The target was the Inhibitor I9 domain of Subtilisin-like protease 9 from Arthroderma benhamiae.

Target sequence: SYIVVMKSTISEAEFQTHQAWASKIHRRNLGERDGTLGGLDGLKTTFEFEGLKGYSGAFDKRTIELISRNPAVDYVEVDRVVKL

Starting minibinder: DEALREAALEYALRRAPEAFSSGRRERPVLLRVPIDDLAPGEVAYYLVTLTLEDDGTVTPEAFEIRVFPVRN

Structure prediction before any mutation:
């Protein structure tokens, strides 16, 4: 899974448009190869906190590379679990 | 729970040199939290915002965020 953090300058409308775009790319890439019954779920959660906008999801490597190149994206990280 | 918060802060601070290599002064870090009291389907994160102060000090600030997955 990956975490995508949006640039601080994007609007709510731009964030919503990006989410739709990312989900569309994911469904096309994954649906064409594995069908809808298996594989990665794509965009899973969104978060907005004090102007920070971002989301997490399970994307294949091709899709996350396309997402990372989108000019509205600040950066992408691996979704990491805190361990004690 | 305070142990998980402290672990999240420690991890984020360890990443601080990479976080500010691009010249930014503020970097959010999101870490998934493995807590036991989540509702079915609920996911928790700590949002640790790292701020690079003018004197070179990195100040972390953490907030807990709980969200449900988006279904599509």
């Amino acid at each position: 899974s990956y975490i995508v953090v949006m640039k601080s300058t994007i609007s709510e409308a731009e964030f919503q448009t990006h989410q739709a775009w990312a989900s569309k790319i994911h469904r096309r890439n994954l649906g064409e190869r594995d069908g809808t019954l298996g594989g990665l779920d794509g965009l899973k959660t969104t978060f907005e906190f004090e102007g920070l906008k971002g989301y997490s999801g399970a994307f294949d490597k091709r899709t996350i590379e396309l997402i990372s190149r989108n000019p509205a994206v600040d950066y992408v990280e691996v979704d990491r679990v805190v361990k004690l | 729970d305070e142990a998980l918060r402290e672990a999240a802060l420690e991890y984020a601070l360890r990443r601080a040199p990479e976080a500010f290599s691009s010249g930014r002064r503020e970097r959010p870090v999101l870490l998934r939290v493995p807590i036991d009291d989540l509702a079915p389907g609920e996911v928790a994160y700590y949002l640790v915002t790292l701020t690079l102060e003018d004197d070179g000090t990195v100040t972390p600030e953490a907030f807990e965020i709980r969200v449900f997955p988006v279904r599509n």

All structures and changes in binding described here were computed, and none was measured.

The first mutant, R32E in the binder's first strand, ranked better than the starting design and became the baseline. Arg32 had formed backbone hydrogen bonds with the target's Arg80 and Val82 while resting against Val81, and Glu32 kept all of this. Elsewhere, binder Tyr45 gained a hydrogen bond to target Thr45. The new carboxylate lay near the target's Asp79, normally an unfavorable pairing, so the local contacts did not explain the gain.

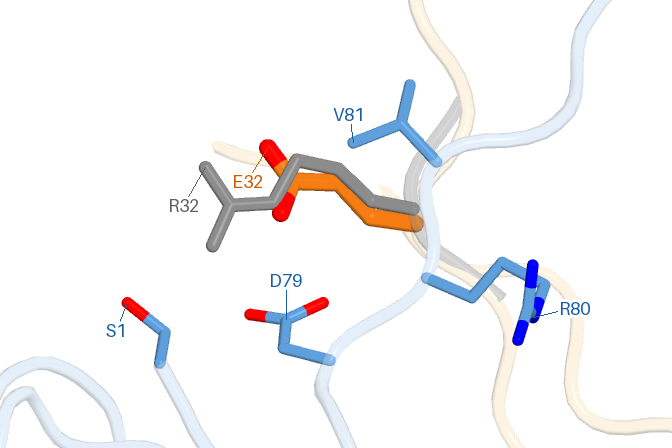
R32E, with the old side chain in gray, the new one in orange, and target Ser1, Asp79, Arg80 and Val81 in blue. Only one of the repeated predictions is pictured each time, with dashes for its possible hydrogen bonds; the text follows the consensus of the predictions, so the two can differ.

V43H, in the second strand, was predicted to destabilize the complex and was dropped. Val43 had leaned against target Thr45, whereas histidine found no lasting partner. Binder Tyr45 also lost its hydrogen bonds to target Thr45 and Ser56, and new contacts with target Phe47, Leu52 and Tyr75 did not compensate. A compact, branched valine probably suited this strand position better than a larger, polar ring.

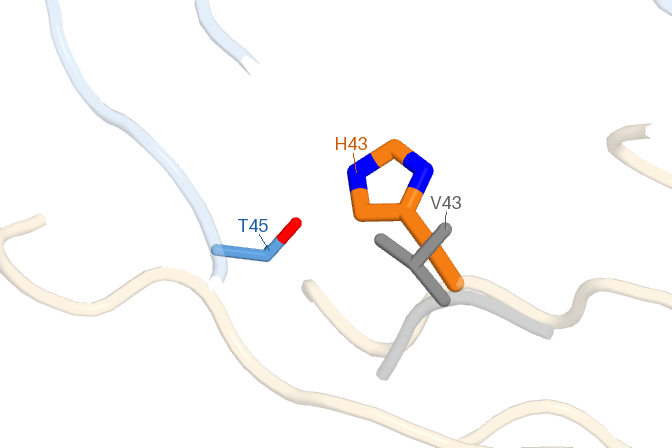
V43H beside target Thr45.

With V29F/L31Y/E32R/F68R, the modelled interface improved, and this mutant became the baseline. In the first strand, Tyr31 lay against the target's Arg80 as well as Val82, where leucine had reached only Val82. Restoring Arg32 removed the negative charge near target Asp79 and preserved the backbone pairing. Phe29 only grazed target Tyr75, much as valine had grazed Tyr75 and Glu77, and Arg68, in a loop, came just within reach of target Thr45 and Thr46.

Binder Tyr11 traded its hydrogen bond to target Arg80 for one to the Lys83 backbone and gained contact with Val82. Binder Arg27 added a hydrogen bond to target Tyr75, while binder Tyr45 lost its bond to Thr45. The broad ring of Tyr31 may have helped by covering more of the target, but no single replacement could be given the credit.

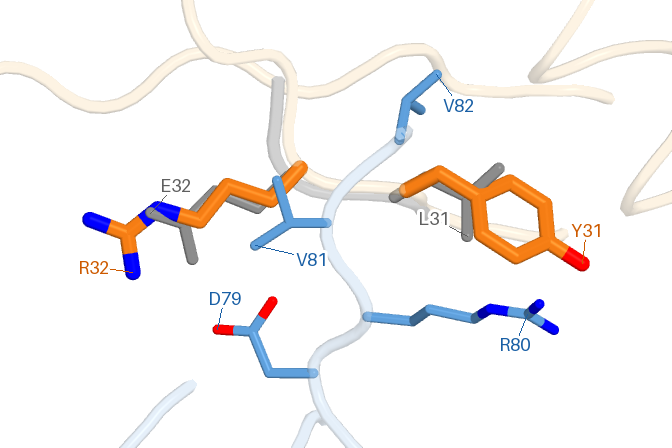
E32R and L31Y with target Asp79, Arg80, Val81 and Val82.

A3E, near the start of the binder's helix, left the ranking about the same and was not kept. Alanine and glutamate both contacted the target's Leu84, and the only addition was a contact between binder Tyr45 and target Asp79. A leucine side chain offers a carboxylate no polar partner, which may be why the longer residue brought no benefit.

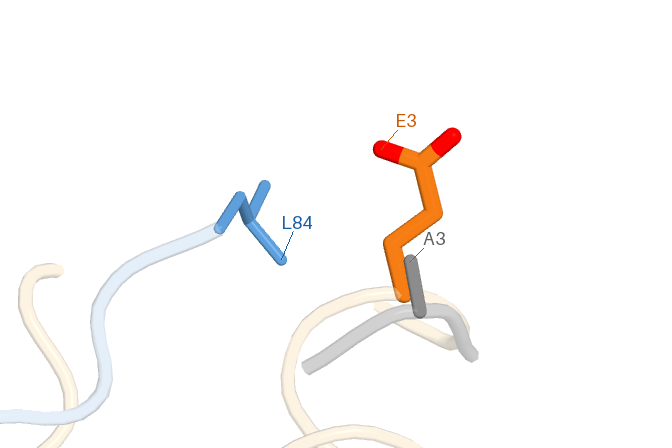
A3E next to target Leu84.

The calculation was indifferent to P60A in the third strand, so the baseline stood. Neither residue engaged the target consistently, although binder Val70 lost touch with target Thr46. Replacing proline frees the backbone and restores an amide hydrogen, but neither seemed to matter at this site outside the interface.

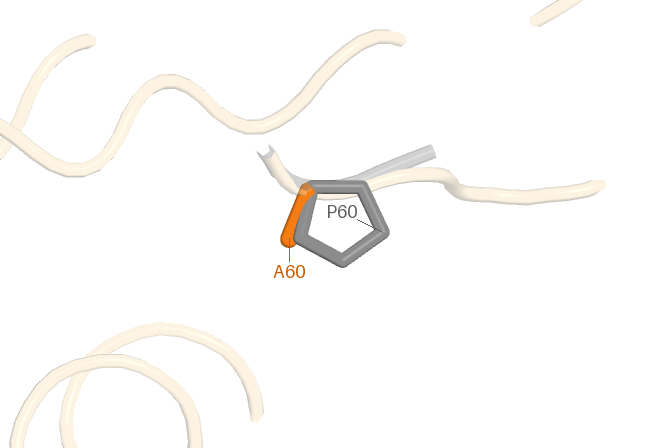
P60A, with no target residue near enough to be drawn.

F29R, in the first strand, was strongly disfavored by the calculation and was discarded. Arginine actually made fuller contact with target Tyr75 than phenylalanine had, and binder Leu30 and Arg32 gained contacts with target Glu77 and Asp79, respectively. The losses fell on the helix. Binder Arg15 gave up its salt bridge to target Glu77 and ended up near the positively charged target Arg80. Binder Tyr11 lost its bond to the target's Lys83 backbone, and binder Leu4 parted from target Val82. Another positive charge on an already arginine-rich face may have disturbed the helix contacts in a way that neutral valine and phenylalanine did not.

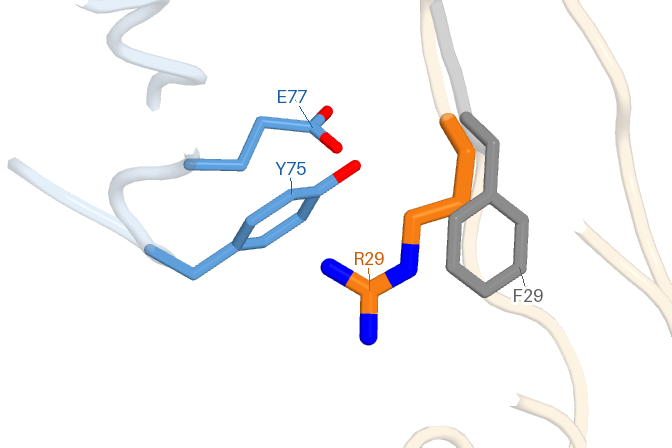
F29R with target Tyr75 and Glu77.

The helix mutant A7L ranked level with the baseline and was not carried forward. Alanine had only skimmed the target's Val82, Lys83 and Leu84, and leucine settled against them properly. Binder Asn72 also gained a hydrogen bond to the backbone of target Leu43. However, binder Tyr11 lost its bond to the Lys83 backbone, so the added hydrophobic contact may have been offset by a polar loss next to it.

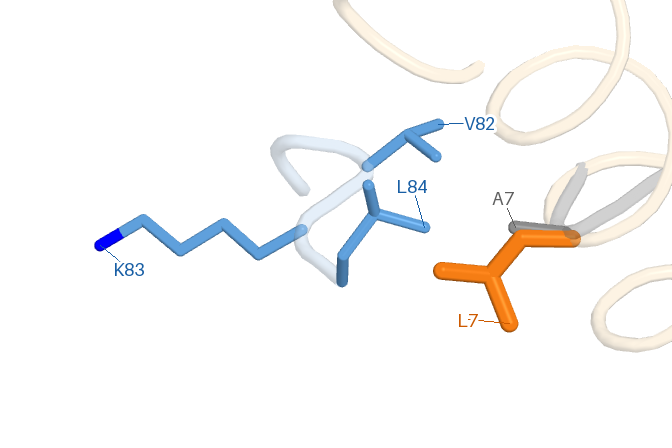
A7L alongside target Val82, Lys83 and Leu84.

Y45F, in the second strand, was predicted neither to stabilize nor to destabilize the complex, and tyrosine stayed. Removing the hydroxyl eliminated hydrogen bonds to the target's Ser56 and Asp79, while the ring remained against Ile3. Contacts elsewhere shifted in both directions: binder Ile65 reached target Phe47, for example, and binder Arg27 lost its hydrogen bond to target Tyr75. The hydroxyl may have contributed little overall, as is common when interface hydrogen bonds merely replace bonds to water.

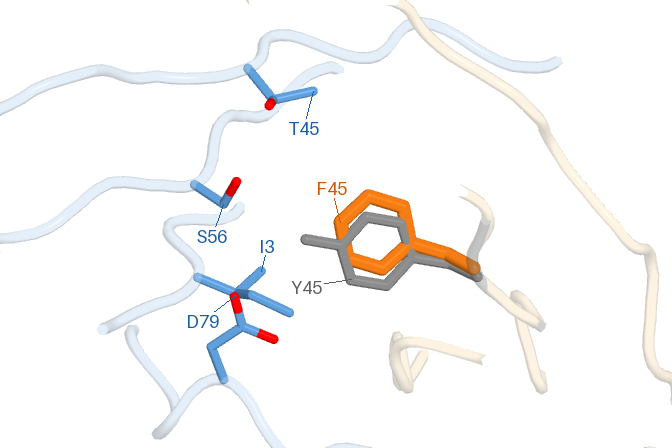
Y45F among target Ile3, Thr45, Ser56 and Asp79.

Under Y11E/F29V/Y31V/I35D the modelled interface deteriorated, and none of these replacements was adopted. In the helix, Tyr11 had covered the target's Arg80 and Val82 and bonded to the Lys83 backbone, but Glu11 held on to none of them. Val31 kept target Val82 and no longer reached Arg80. Position 29 remained marginal, and loop position 35 stayed out of the interface. Binder Ala3 and Leu4 also lost contact with target Leu84 and Val82, respectively. Removal of the two tyrosine rings was a plausible cause, though the replacements were not tested separately.

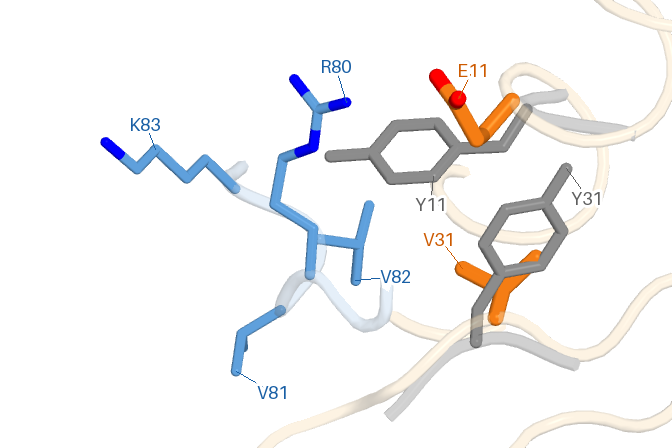
Y11E and Y31V with target Arg80, Val81, Val82 and Lys83.

L4E, in the helix, made no appreciable difference to the ranking, and the baseline kept its leucine. Glutamate met the same target residues, Val82 and Leu84, while binder Arg27 lost its hydrogen bond to target Tyr75. The methylene groups of glutamate may have supplied enough nonpolar surface here, leaving the charge free to face solvent.

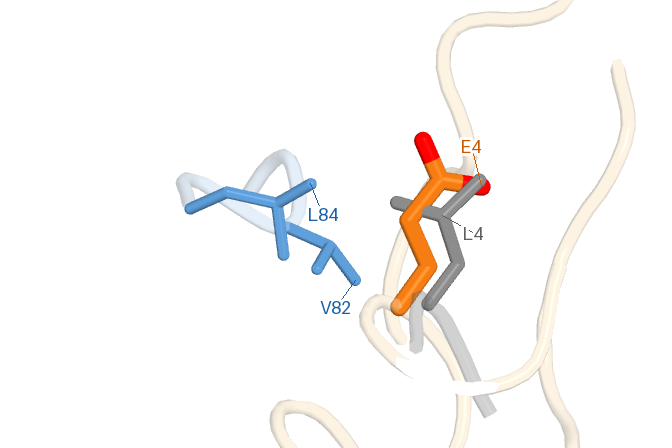
L4E near target Val82 and Leu84.

A8R, one helical turn further along, ranked far worse and was rejected. Ala8 had made only glancing contact with target Val82. With arginine, the calculation could not place the binder reliably, so there were no new contacts to interpret. One possibility was that a long, charged side chain could not fit the space occupied by a methyl group.

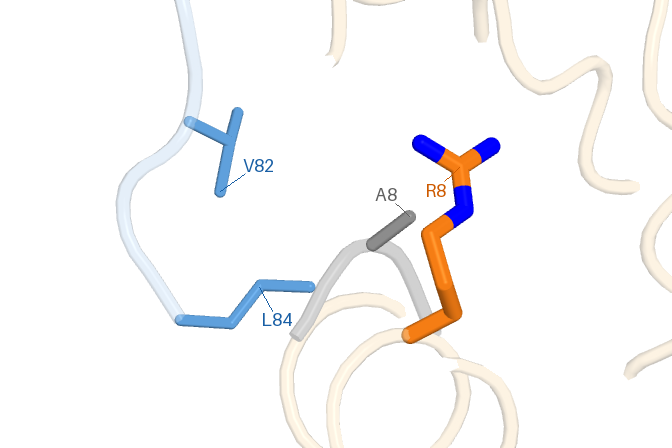
A8R shown with target Val82 and Leu84.

V70Y, in the binder's C-terminal loop, was predicted to stabilize the complex and was taken into the baseline. Val70 had lain along the target's Leu43, Lys44, Thr45 and Thr46, pairing its backbone with that of Lys44. Tyrosine preserved these contacts and extended to a target helix, where it met Gln19 and hydrogen-bonded to Ser23. Binder Val43 and Tyr45 also gained packing against target Thr45 and Asp79, respectively. The gain probably came from a ring long enough to reach unused surface, with a hydroxyl suited to the polar residues there.

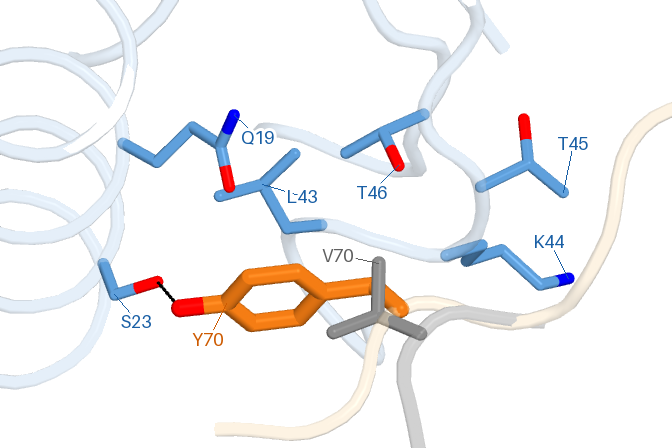
V70Y with target Gln19, Ser23, Leu43, Lys44, Thr45 and Thr46.

F20L, late in the helix, was neither favored nor disfavored against this new baseline and was left out. Neither side chain had a persistent partner on the target. Binder Val43 slipped away from target Thr45 and binder Tyr45 lost its hydrogen bond to target Ser56, with no evident cost.

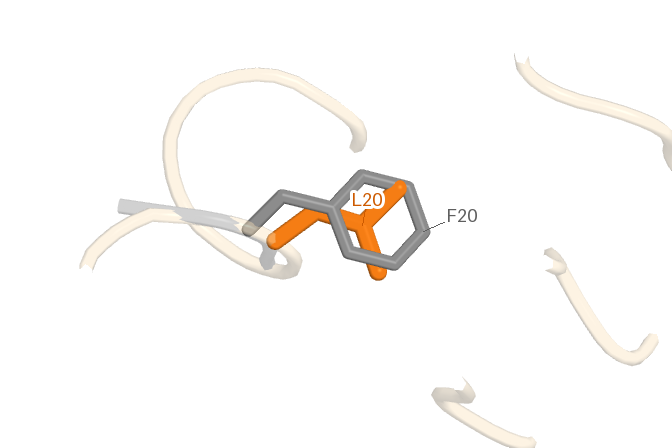
F20L, which has no target residue within drawing range.

A3E, now in the Tyr70 background, again ranked about even with the baseline and was not retained. Position 3 stayed against target Leu84 with either side chain. Further away, binder Arg68 gained hydrogen bonds to target Thr46, and binder Tyr31 lost contact with target Val82. The similar result in both backgrounds suggested that glutamate was tolerated here without being useful.

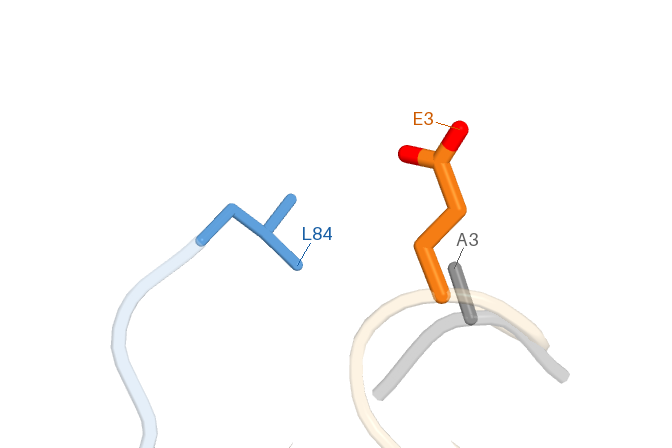
A3E and target Leu84 in the Tyr70 background.

The best design overall was the baseline set by V70Y, which differed from the start by V29F/L31Y/F68R/V70Y, position 32 having returned to arginine. It ranked far better than the starting design, and its interface was predicted with moderate confidence.

Final sequence: DEALREAALEYALRRAPEAFSSGRRERPFLYRVPIDDLAPGEVAYYLVTLTLEDDGTVTPEAFEIRVRPYRN

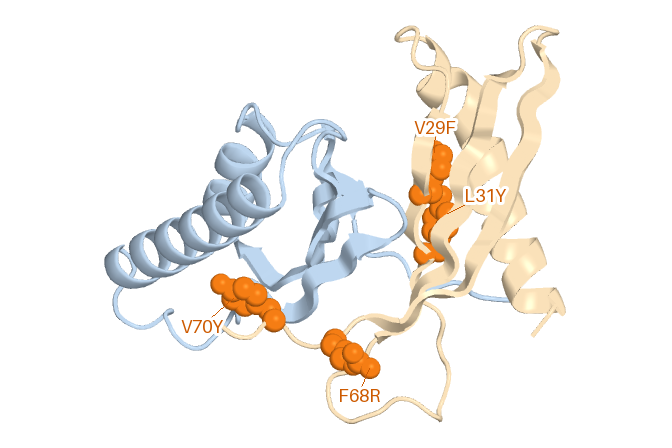
The whole final complex, with the target in pale blue, the binder in pale orange, and the side chains of V29F/L31Y/F68R/V70Y as orange spheres.

Taken together, the predictions favored a binder whose first strand paired with the backbone of target Arg80 and Val82 through position 32, where either arginine or glutamate served. Hydrophobic binder residues at 28, 30, 47, 63, 65 and 67, with a tyrosine or phenylalanine ring at 45, covered the target's Ile3, Phe47, Phe49 and Leu52. Binder Arg15 and Arg27 formed salt bridges with target Glu77, as Arg24 did with Asp74. Apart from position 45, these hydrophobic and charged positions were never varied, so their roles rested on the modelled structures alone.

The best-ranked design also had tyrosines at binder positions 11 and 31 over target Arg80 and Val82, a compact valine at 43 and, as the best-explained single gain, a tyrosine at 70 reaching target Gln19 and Ser23. Glutamate at 3 or 4 and leucine at 7 were tolerated without benefit. The predictions argued against histidine at 43, against the combined replacement that removed Tyr11 and Tyr31, and most strongly against arginine at 8 or 29, where a small residue and an uncharged one, respectively, appeared to fit.